Q: What chemical problem does this site pose? The target is the TipAS antibiotic-recognition domain-containing protein from Clostridium, and the binder is a nanobody.

A: The site is a largely helical surface rich in aromatic and greasy side chains, with polar groups and a few positive charges around them. A binder has to cover the greasy part snugly while still giving the polar groups hydrogen-bonding partners. Every structure here is a computed model, and every verdict on binding comes from a computational score of the interface, not from an experiment.

Q: Here are the two chains, each numbered sequentially from its first residue.
Target: MCPLLYTNTNNKEKWGDINQETSEIFKGFAELRNSDPGSEEVQELVRRWQKYITDNFYTCTNEILSGLGLMYVEDERFKENLDKNGEGTAKLMAEAIKIYCSK
Starting nanobody: QVQLVESGGGLVQAGGSLRLSCAASGYTSSISAMGWFRQAPGKEREGVAAMSTVEPRILYADSVKGRFTISRDKGKNTVYLQMDSLKPEDTATYYCAAASVLWGGDDLWQWGQGTQVTVSS

The predicted pose of the binder on its target:
């Protein structure tokens, strides 16, 4: 369970962090879409995405994350949406997640 | 691709209560969280309350804690905002929002059209 959403602060930064973090992660995947999916830089983006899901929505185990990676390329609706960030983003994410979850 | 429709807004005296509803339709099976944001004239949209549809995780803005309660109708994609002890400062357009881990990027959160809440002193 993630307590960060309930900290006793003026949480403009936390609400902004929620939006900013996803934008940064997906911009990163798109910028690296032609890079080695196993590289340290790409693998860190996968770790950040898994942590974001876990912190904000539900506990994202490697089993769940692996399933998301498959869905990103197997379902055209999700692939097309992810590729709005840059063509090839979904493919990079799927390959990177597969590597990440095999460790 | 969800459609979000808010209802329940209106005019109420300070100290009063309102209950907002938001119904989601379309590709709702992928929704991971639902919540409420608000925007007063001349101000930026701010988060009010949000909840996970998967785990018992709820977030409130500090300014509404203890006065507002977010809840969800199990088996329907409807989220509610019970607003008690309303203050003139709560006057705003209230927007329902939904997020999915499958939508990604700038489309992670999607928004409804809004419903007006006006609290008179």
């Amino acid at each position: 369970m993630c307590p960060l959403l309930y900290t006793n602060t003026n949480n403009k930064e936390k609400w902004g962090d929620i939006n900013q973090e996803t934008s940064e992660i997906f911009k990163g995947f798109a910028e690296l879409r032609n890079s080695d999916p196993g590289s340290e830089e790409v693998q860190e983006l996968v770790r950040r995405w898994q942590k974001y899901i876990t912190d904000n929505f539900y506990t994202c185990t490697n089993e769940i994350l692996s399933g998301l990676g498959l869905m990103y390329v197997e379902d055209e609706r999700f692939k097309e949406n992810l590729d709005k960030n840059g063509e090839g983003t979904a493919k990079l994410m799927a390959e990177a997640i597969k590597i990440y979850c095999s460790k | 691709q969800v459609q979000l429709v808010e209802s329940g807004g209106g005019l109420v005296q300070a100290g009063g209560s309102l209950r907002l509803s938001c119904a989601a339709s379309g590709y709702t099976s992928s929704i991971s969280a639902m919540g409420w944001f608000r925007q007063a004239p001349g101000k930026e949209r701010e988060g009010v309350a949000a909840m996970s549809t998967v785990e018992p995780r709820i977030l409130y803005a500090d300014s509404v804690k203890g006065r507002f309660t977010i809840s969800r109708d199990k088996g329907k994609n409807t989220v509610y905002l019970q607003m008690d002890s309303l203050k003139p400062e709560d006057t705003a357009t209230y927007y329902c929002a939904a997020a999915s881990v499958l939508w990604g990027g700038d489309d992670l959160w999607q928004w409804g059209q809004g419903t007006q809440v006006t609290v008179s002193s």
The first variant carries two mutations, E55→D in CDR2 and G105→M in CDR3. E55 packs on the target's Y58 and hydrogen-bonds to T59, while G105 only grazes T22, F26 and N85. What happens?

A: It is far less likely to bind, by the model, so the starting design remains the incumbent. No reliable pose emerges, so new contacts can't be read. Methionine's bulk in place of glycine may be hard to fit, but the two mutations can't be separated.

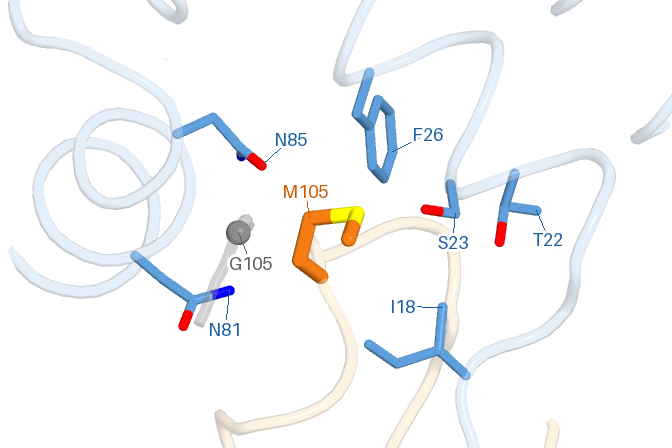
G105→M, with the old side chain in gray, the new one in orange and target residues including T22, F26 and N85 in blue. Dashes in these pictures mark polar contacts in a single prediction; the discussion ignores those that don't recur across predictions.

Q: Next come S52→L and I58→M in CDR2, with W109→V in CDR3. S52 hydrogen-bonds to the backbone of the target's F57, I58 has no steady contact, and W109 lies lightly against I18, N19, Y52 and F57.

A: The trio is predicted to be severely damaging, and the incumbent stays. The model again settles on no dependable pose. Leucine can't make the side-chain hydrogen bond that serine does, and valine offers far less surface than tryptophan; either loss could contribute.

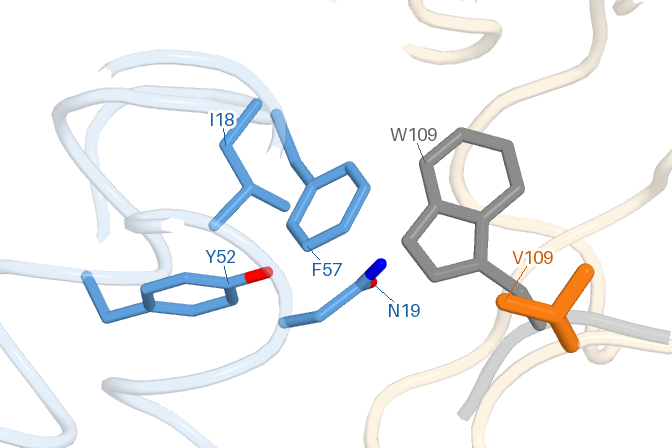
W109→V, the variant laid onto the earlier design's pose, near target residues I18, N19, Y52 and F57.

Q: Now I58→M returns, this time with L108→R in CDR3. L108 packs on the target's T22 and Y52.

A: This pair is predicted to be tolerated: it scores about level with the incumbent, which is kept. The pose shifts, M58 still finds no steady contact, and R108 sits loosely near M1, P3 and G16. L59 gains packing on K14. The contacts don't show clearly why so little changes overall.

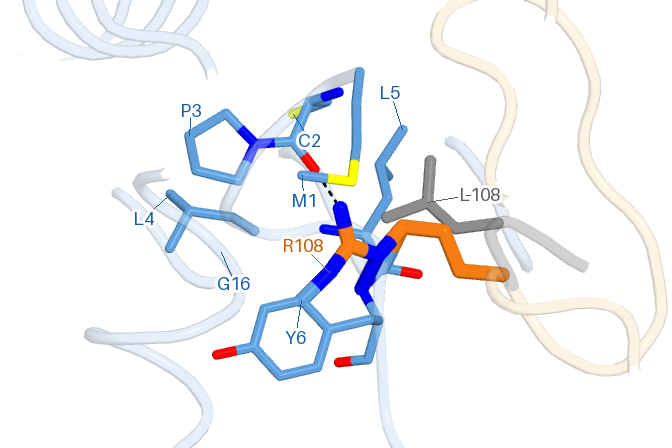
L108→R, the old binder laid onto the new pose, near target residues M1, P3 and G16.

Q: What about L59→Y alone? In CDR2, L59 packs on the target's L5.

A: This variant outperforms the incumbent in silico and replaces it. Y59 packs on both C2 and L5, and elsewhere W103 now packs on F78 and N81, and W109 on L4. A larger, aromatic side chain probably covers more of this greasy edge.

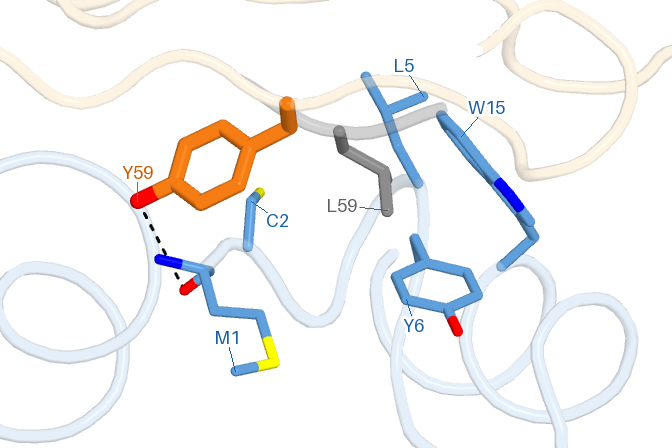
L59→Y beside target residues C2 and L5.

Q: From that new incumbent, a variant combines Y27→L in CDR1, R57→W in CDR2 and V101→M in CDR3. Y27 packs on the target's R77 and F78. R57 hydrogen-bonds to the backbone of T54 and packs on Y58. V101 packs on W49, I53, F57 and L68, and its backbone hydrogen-bonds to Y72.

A: By the model, binding becomes far less likely, and the incumbent holds. The pose is too uncertain to show replacement contacts. Tryptophan lacks arginine's positive charge, which may matter, but three mutations share the blame.

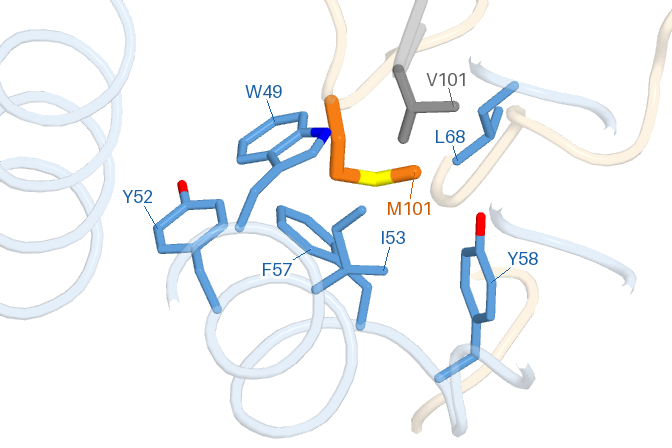
V101→M near target residues W49, I53, F57 and L68.

Q: Suppose E55→D is combined with L102→Y and G105→S in CDR3. E55 keeps its contacts with Y58 and T59, L102 packs on the target's Y72 and F78, and the backbone of G105 now hydrogen-bonds to T22.

A: The variant underperforms badly in silico and is dropped. Y102 touches more, adding L68 and M71, but D55 keeps only its packing on Y58, S105 loses the bond to T22, and W103 loses N81. Aspartate's shorter side chain may explain the missing bonds to T59, though not necessarily the whole result.

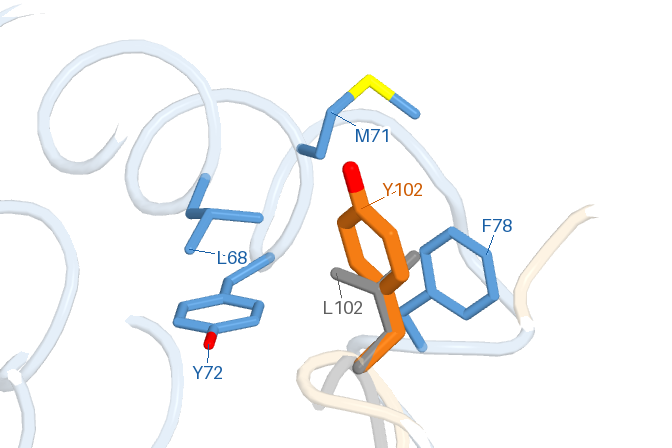
L102→Y among target residues L68, M71, Y72 and F78.

Q: V101→Y tests the valine by itself, against that same cluster of W49, I53, F57 and L68 and the backbone bond to Y72.

A: This single mutation is predicted to be severely damaging, so V101 stays. Y101 still packs on W49, I53 and F57 and gains a hydrogen bond to Y58, but it loses L68 and Y72, and the whole pose differs. Tyrosine is probably too bulky for the space valine fills.

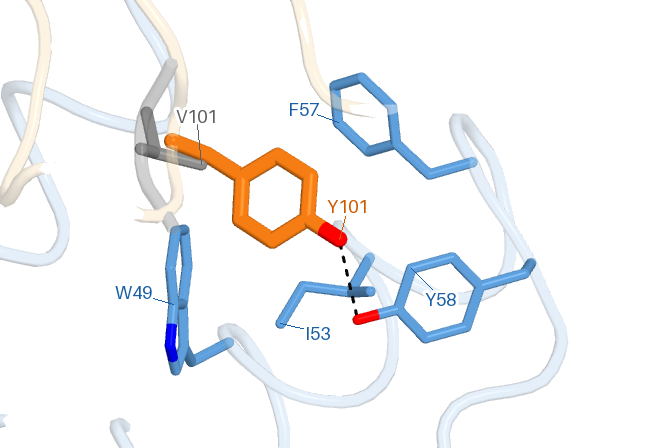
V101→Y, the old binder laid onto the new pose, near target residues W49, I53, F57 and Y58.

Q: And R57→K, again alone? R57 still bonds to the backbone of T54 and packs on Y58.

A: It is less likely to bind, by the model, and the incumbent is unchanged. K57 keeps the bond to T54 but loses Y58, while W103 lets go of F78 and N81. Positive charge alone seems insufficient; arginine's larger, flatter end group probably suits the tyrosine better.

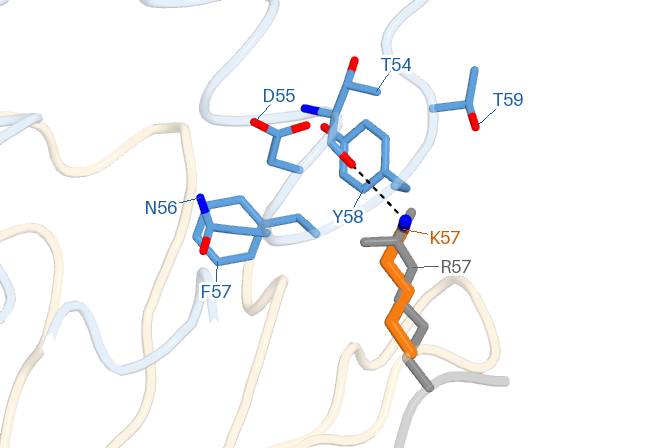
R57→K near target residues T54 and Y58.

Q: Next, Y59→F joins G105→R. Y59 packs on the target's C2 and L5; the backbone of G105 bonds to T22.

A: The pair underperforms the incumbent in silico and isn't adopted. F59 keeps both contacts. R105 hydrogen-bonds to N81 but sits close to K84, a like charge that may repel it. New contacts to N85, S23 and N19 appear nearby, yet W103 loses F78 and N81.

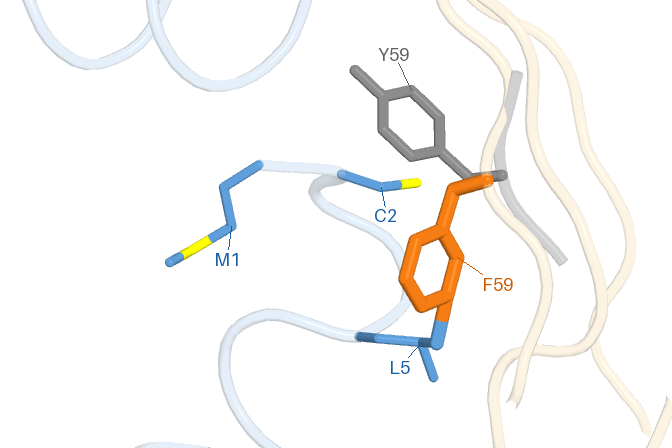
Y59→F beside target residues C2 and L5.

Q: Another trio is E55→D, Y59→L and W103→Q. W103, in CDR3, packs on the target's R77, F78 and N81; E55 and Y59 have the contacts already described.

A: The combination is predicted to be damaging, and the incumbent remains. The pose shifts: D55 has no steady contact, L59 packs on W15 instead, and Q103 merely skims F78, N81 and L82. W109 gains W15, but G105 loses T22. A polar glutamine is probably a poor substitute for an aromatic ring against F78.

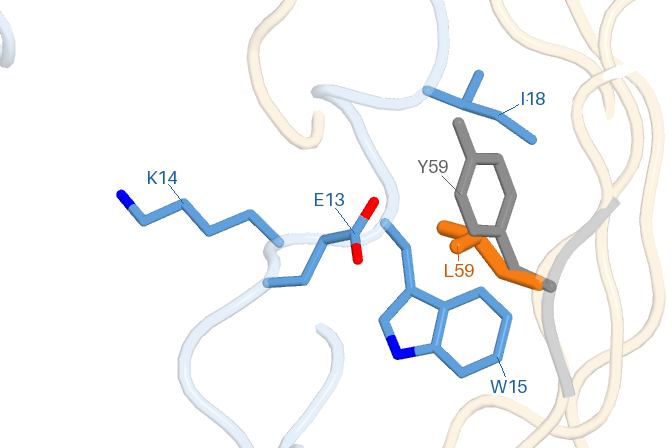
Y59→L, the old binder laid onto the new pose, near target residue W15.

Q: Now Y27→H, S52→R and G105→A are made together. Y27 packs on R77 and F78, S52 bonds to the backbone of F57, and G105 bonds through its backbone to T22.

A: The model makes this variant far less likely to bind, so nothing is carried forward. It gives no trustworthy pose. Arginine is much larger than serine and may not fit at position 52, but the trio hides each mutation's share.

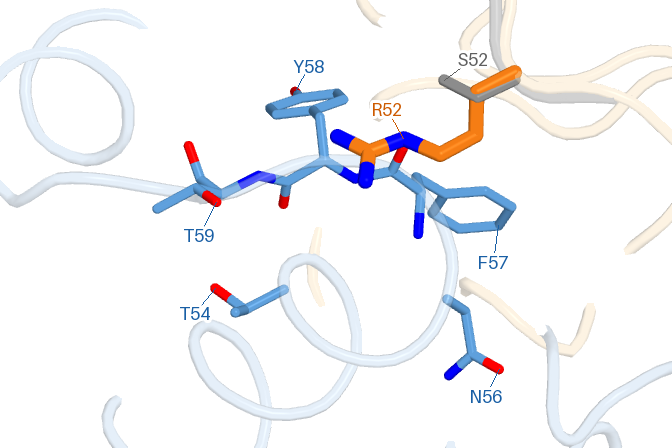
S52→R, the variant laid onto the earlier design's pose, near target residues F57 and Y58.

Q: Does R57→N, made alone, fare differently from lysine at that position?

A: It fares worse than lysine did: the mutation is predicted to be severely damaging, and R57 is retained. N57 just brushes F57, losing both T54 and Y58, and W109 loses L4. Asparagine is probably too short, and it carries no charge.

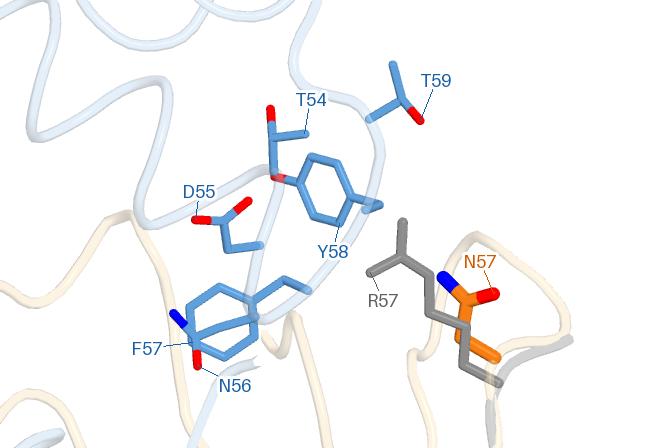
R57→N near target residues T54, F57 and Y58.

Q: The next variant has Y27→H and S32→I in CDR1 and V54→H in CDR2. Y27 packs on R77 and F78, S32 on F57 and Y58, and V54 on Y58.

A: It falls far behind the incumbent in silico and is rejected. With no settled pose, the new contacts are unknown. Histidine is smaller than tyrosine and may cover R77 and F78 less well, but no single mutation can be blamed.

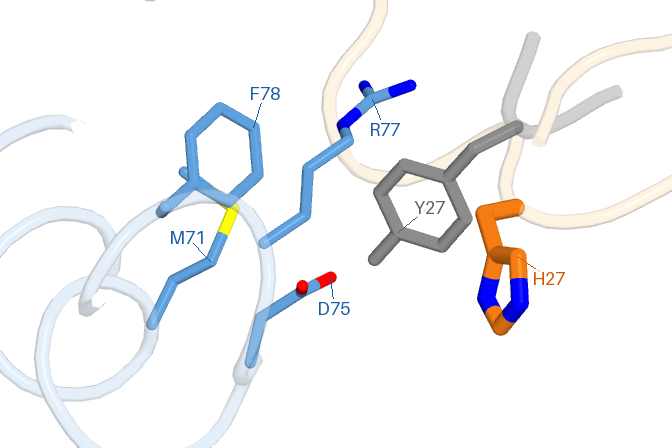
Y27→H near target residues R77 and F78.

Q: What of S32→A, Y59→H and L108→P together? S32 packs on F57 and Y58, Y59 on C2 and L5, and L108 on Y52 and F57.

A: This variant is less likely to bind, by the model, and the incumbent survives. A32 keeps its contacts, H59 keeps only L5, and P108 moves to T22. L102 gains L68, while G105 loses T22. Histidine's smaller, more polar ring may suit the greasy edge less well.

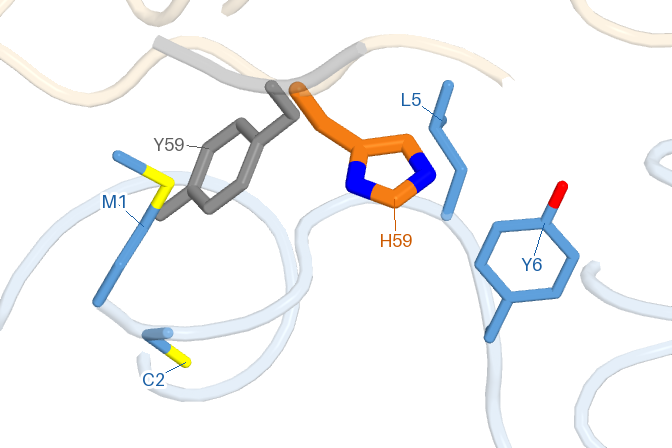
Y59→H beside target residues C2 and L5.

Q: Consider A50→L in CDR2 with W103→F and L108→S in CDR3. A50 has no steady contact, W103 packs on R77, F78 and N81, and L108 packs on Y52 and F57.

A: The trio is predicted to be advantageous and becomes the incumbent. L50 now packs on W15, F103 keeps F78 and N81, and S108 packs on T22. G104 gains a backbone bond to N81, though W109 loses L4. Leucine's extra greasy surface against W15 is a plausible contributor.

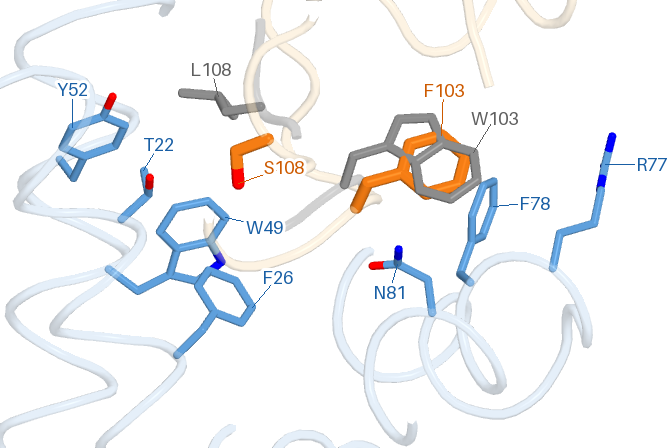
W103→F and L108→S near target residues T22, F78 and N81.

Q: From here, R57→T is paired with V101→L. R57 now also packs on F57 and hydrogen-bonds to T59, besides its contacts with T54 and Y58; V101 sits as before.

A: Predicted binding drops sharply, and the incumbent stands. The pose can't be trusted. Threonine is short and uncharged, so it probably can't replace arginine's reach, but leucine's share is unknown.

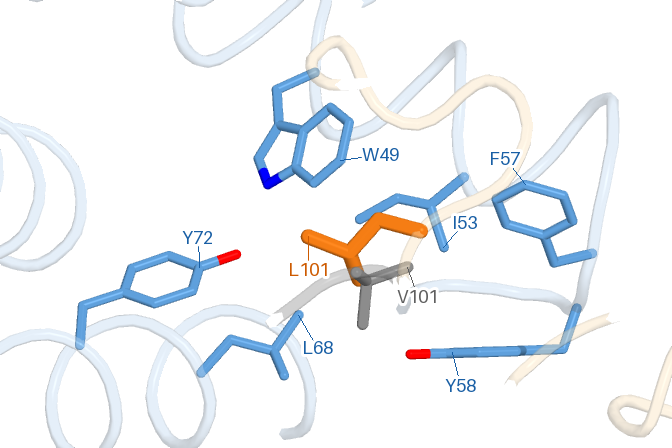
V101→L, the variant laid onto the earlier design's pose, near target residues W49, I53, F57, L68 and Y72.

Q: Then S32→D is combined with D107→S in CDR3. S32 packs on F57; D107 hydrogen-bonds to N81 and forms a salt bridge with the target's K84.

A: The pair outperforms the incumbent in silico and takes its place. D32 packs on F57 and Y58, and S107 keeps the bond to N81 but gives up the salt bridge. Y59 gains N56, while E55 loses its side-chain bond to T59 and W109 loses N19. These mixed contacts don't explain the gain.

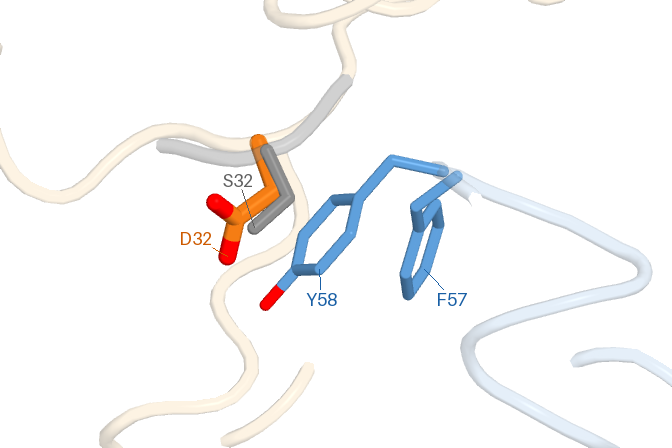
S32→D near target residues F57 and Y58.

Q: What does R57→Q do on its own, with R57 still holding T54, F57, Y58 and T59?

A: It is far less likely to bind, by the model, and arginine is kept. Q57 only skims L4, F57, Y58 and T59. D32 swaps packing on F57 for a hydrogen bond to Y58, and G104 loses N81. Glutamine's lack of charge and smaller end group probably both count against it.

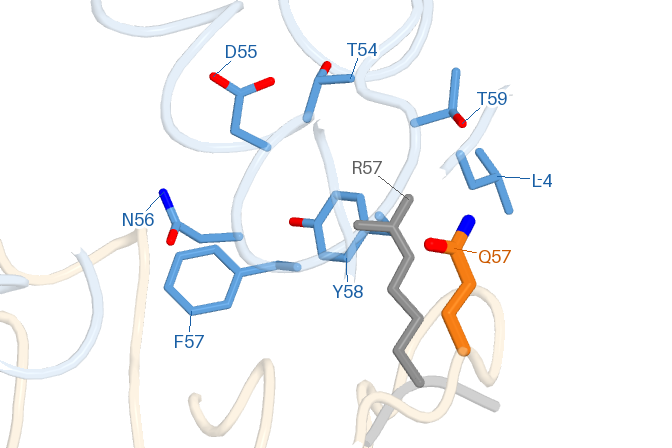
R57→Q near target residues T54, F57, Y58 and T59.

Q: Which design leads overall?

A: The variant with S32→D and D107→S does. It also carries L59→Y, A50→L, W103→F and L108→S, and it is predicted to be far better than the start.
Final nanobody: QVQLVESGGGLVQAGGSLRLSCAASGYTSSIDAMGWFRQAPGKEREGVALMSTVEPRIYYADSVKGRFTISRDKGKNTVYLQMDSLKPEDTATYYCAAASVLFGGDSSWQWGQGTQVTVSS

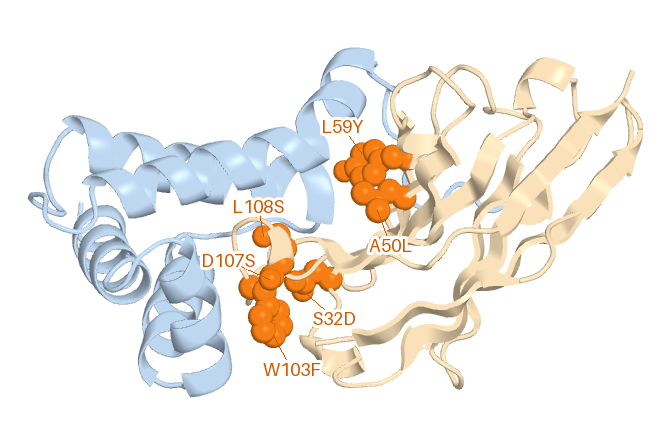
The whole final complex, target pale blue and binder pale orange, with the side chains that differ from the start as orange spheres.

Q: So what does this target want from a binder?

A: The predictions favor arginine at binder position 57, beside T54, F57, Y58 and T59: lysine, asparagine and glutamine each lose ground alone. They also favor a compact, greasy valine at 101, among W49, I53, F57 and L68. Tyrosine fails there alone, while methionine and leucine fail only in company. Tyrosine at 59 helps by itself along the edge near C2, L5 and W15. An aromatic residue at 103 suits F78, and leucine at 50 can cover W15, though both lessons come from combinations. Keeping Y27, S52, E55 and G105 looks prudent, since every variant changing them scores worse, but always alongside other mutations. Position 108 accepts serine within a winning trio, and the salt bridge to K84 seems dispensable in the final setting. What to avoid is shortening or neutralizing R57, crowding V101, and adding positive charge near K84, the last a tentative warning.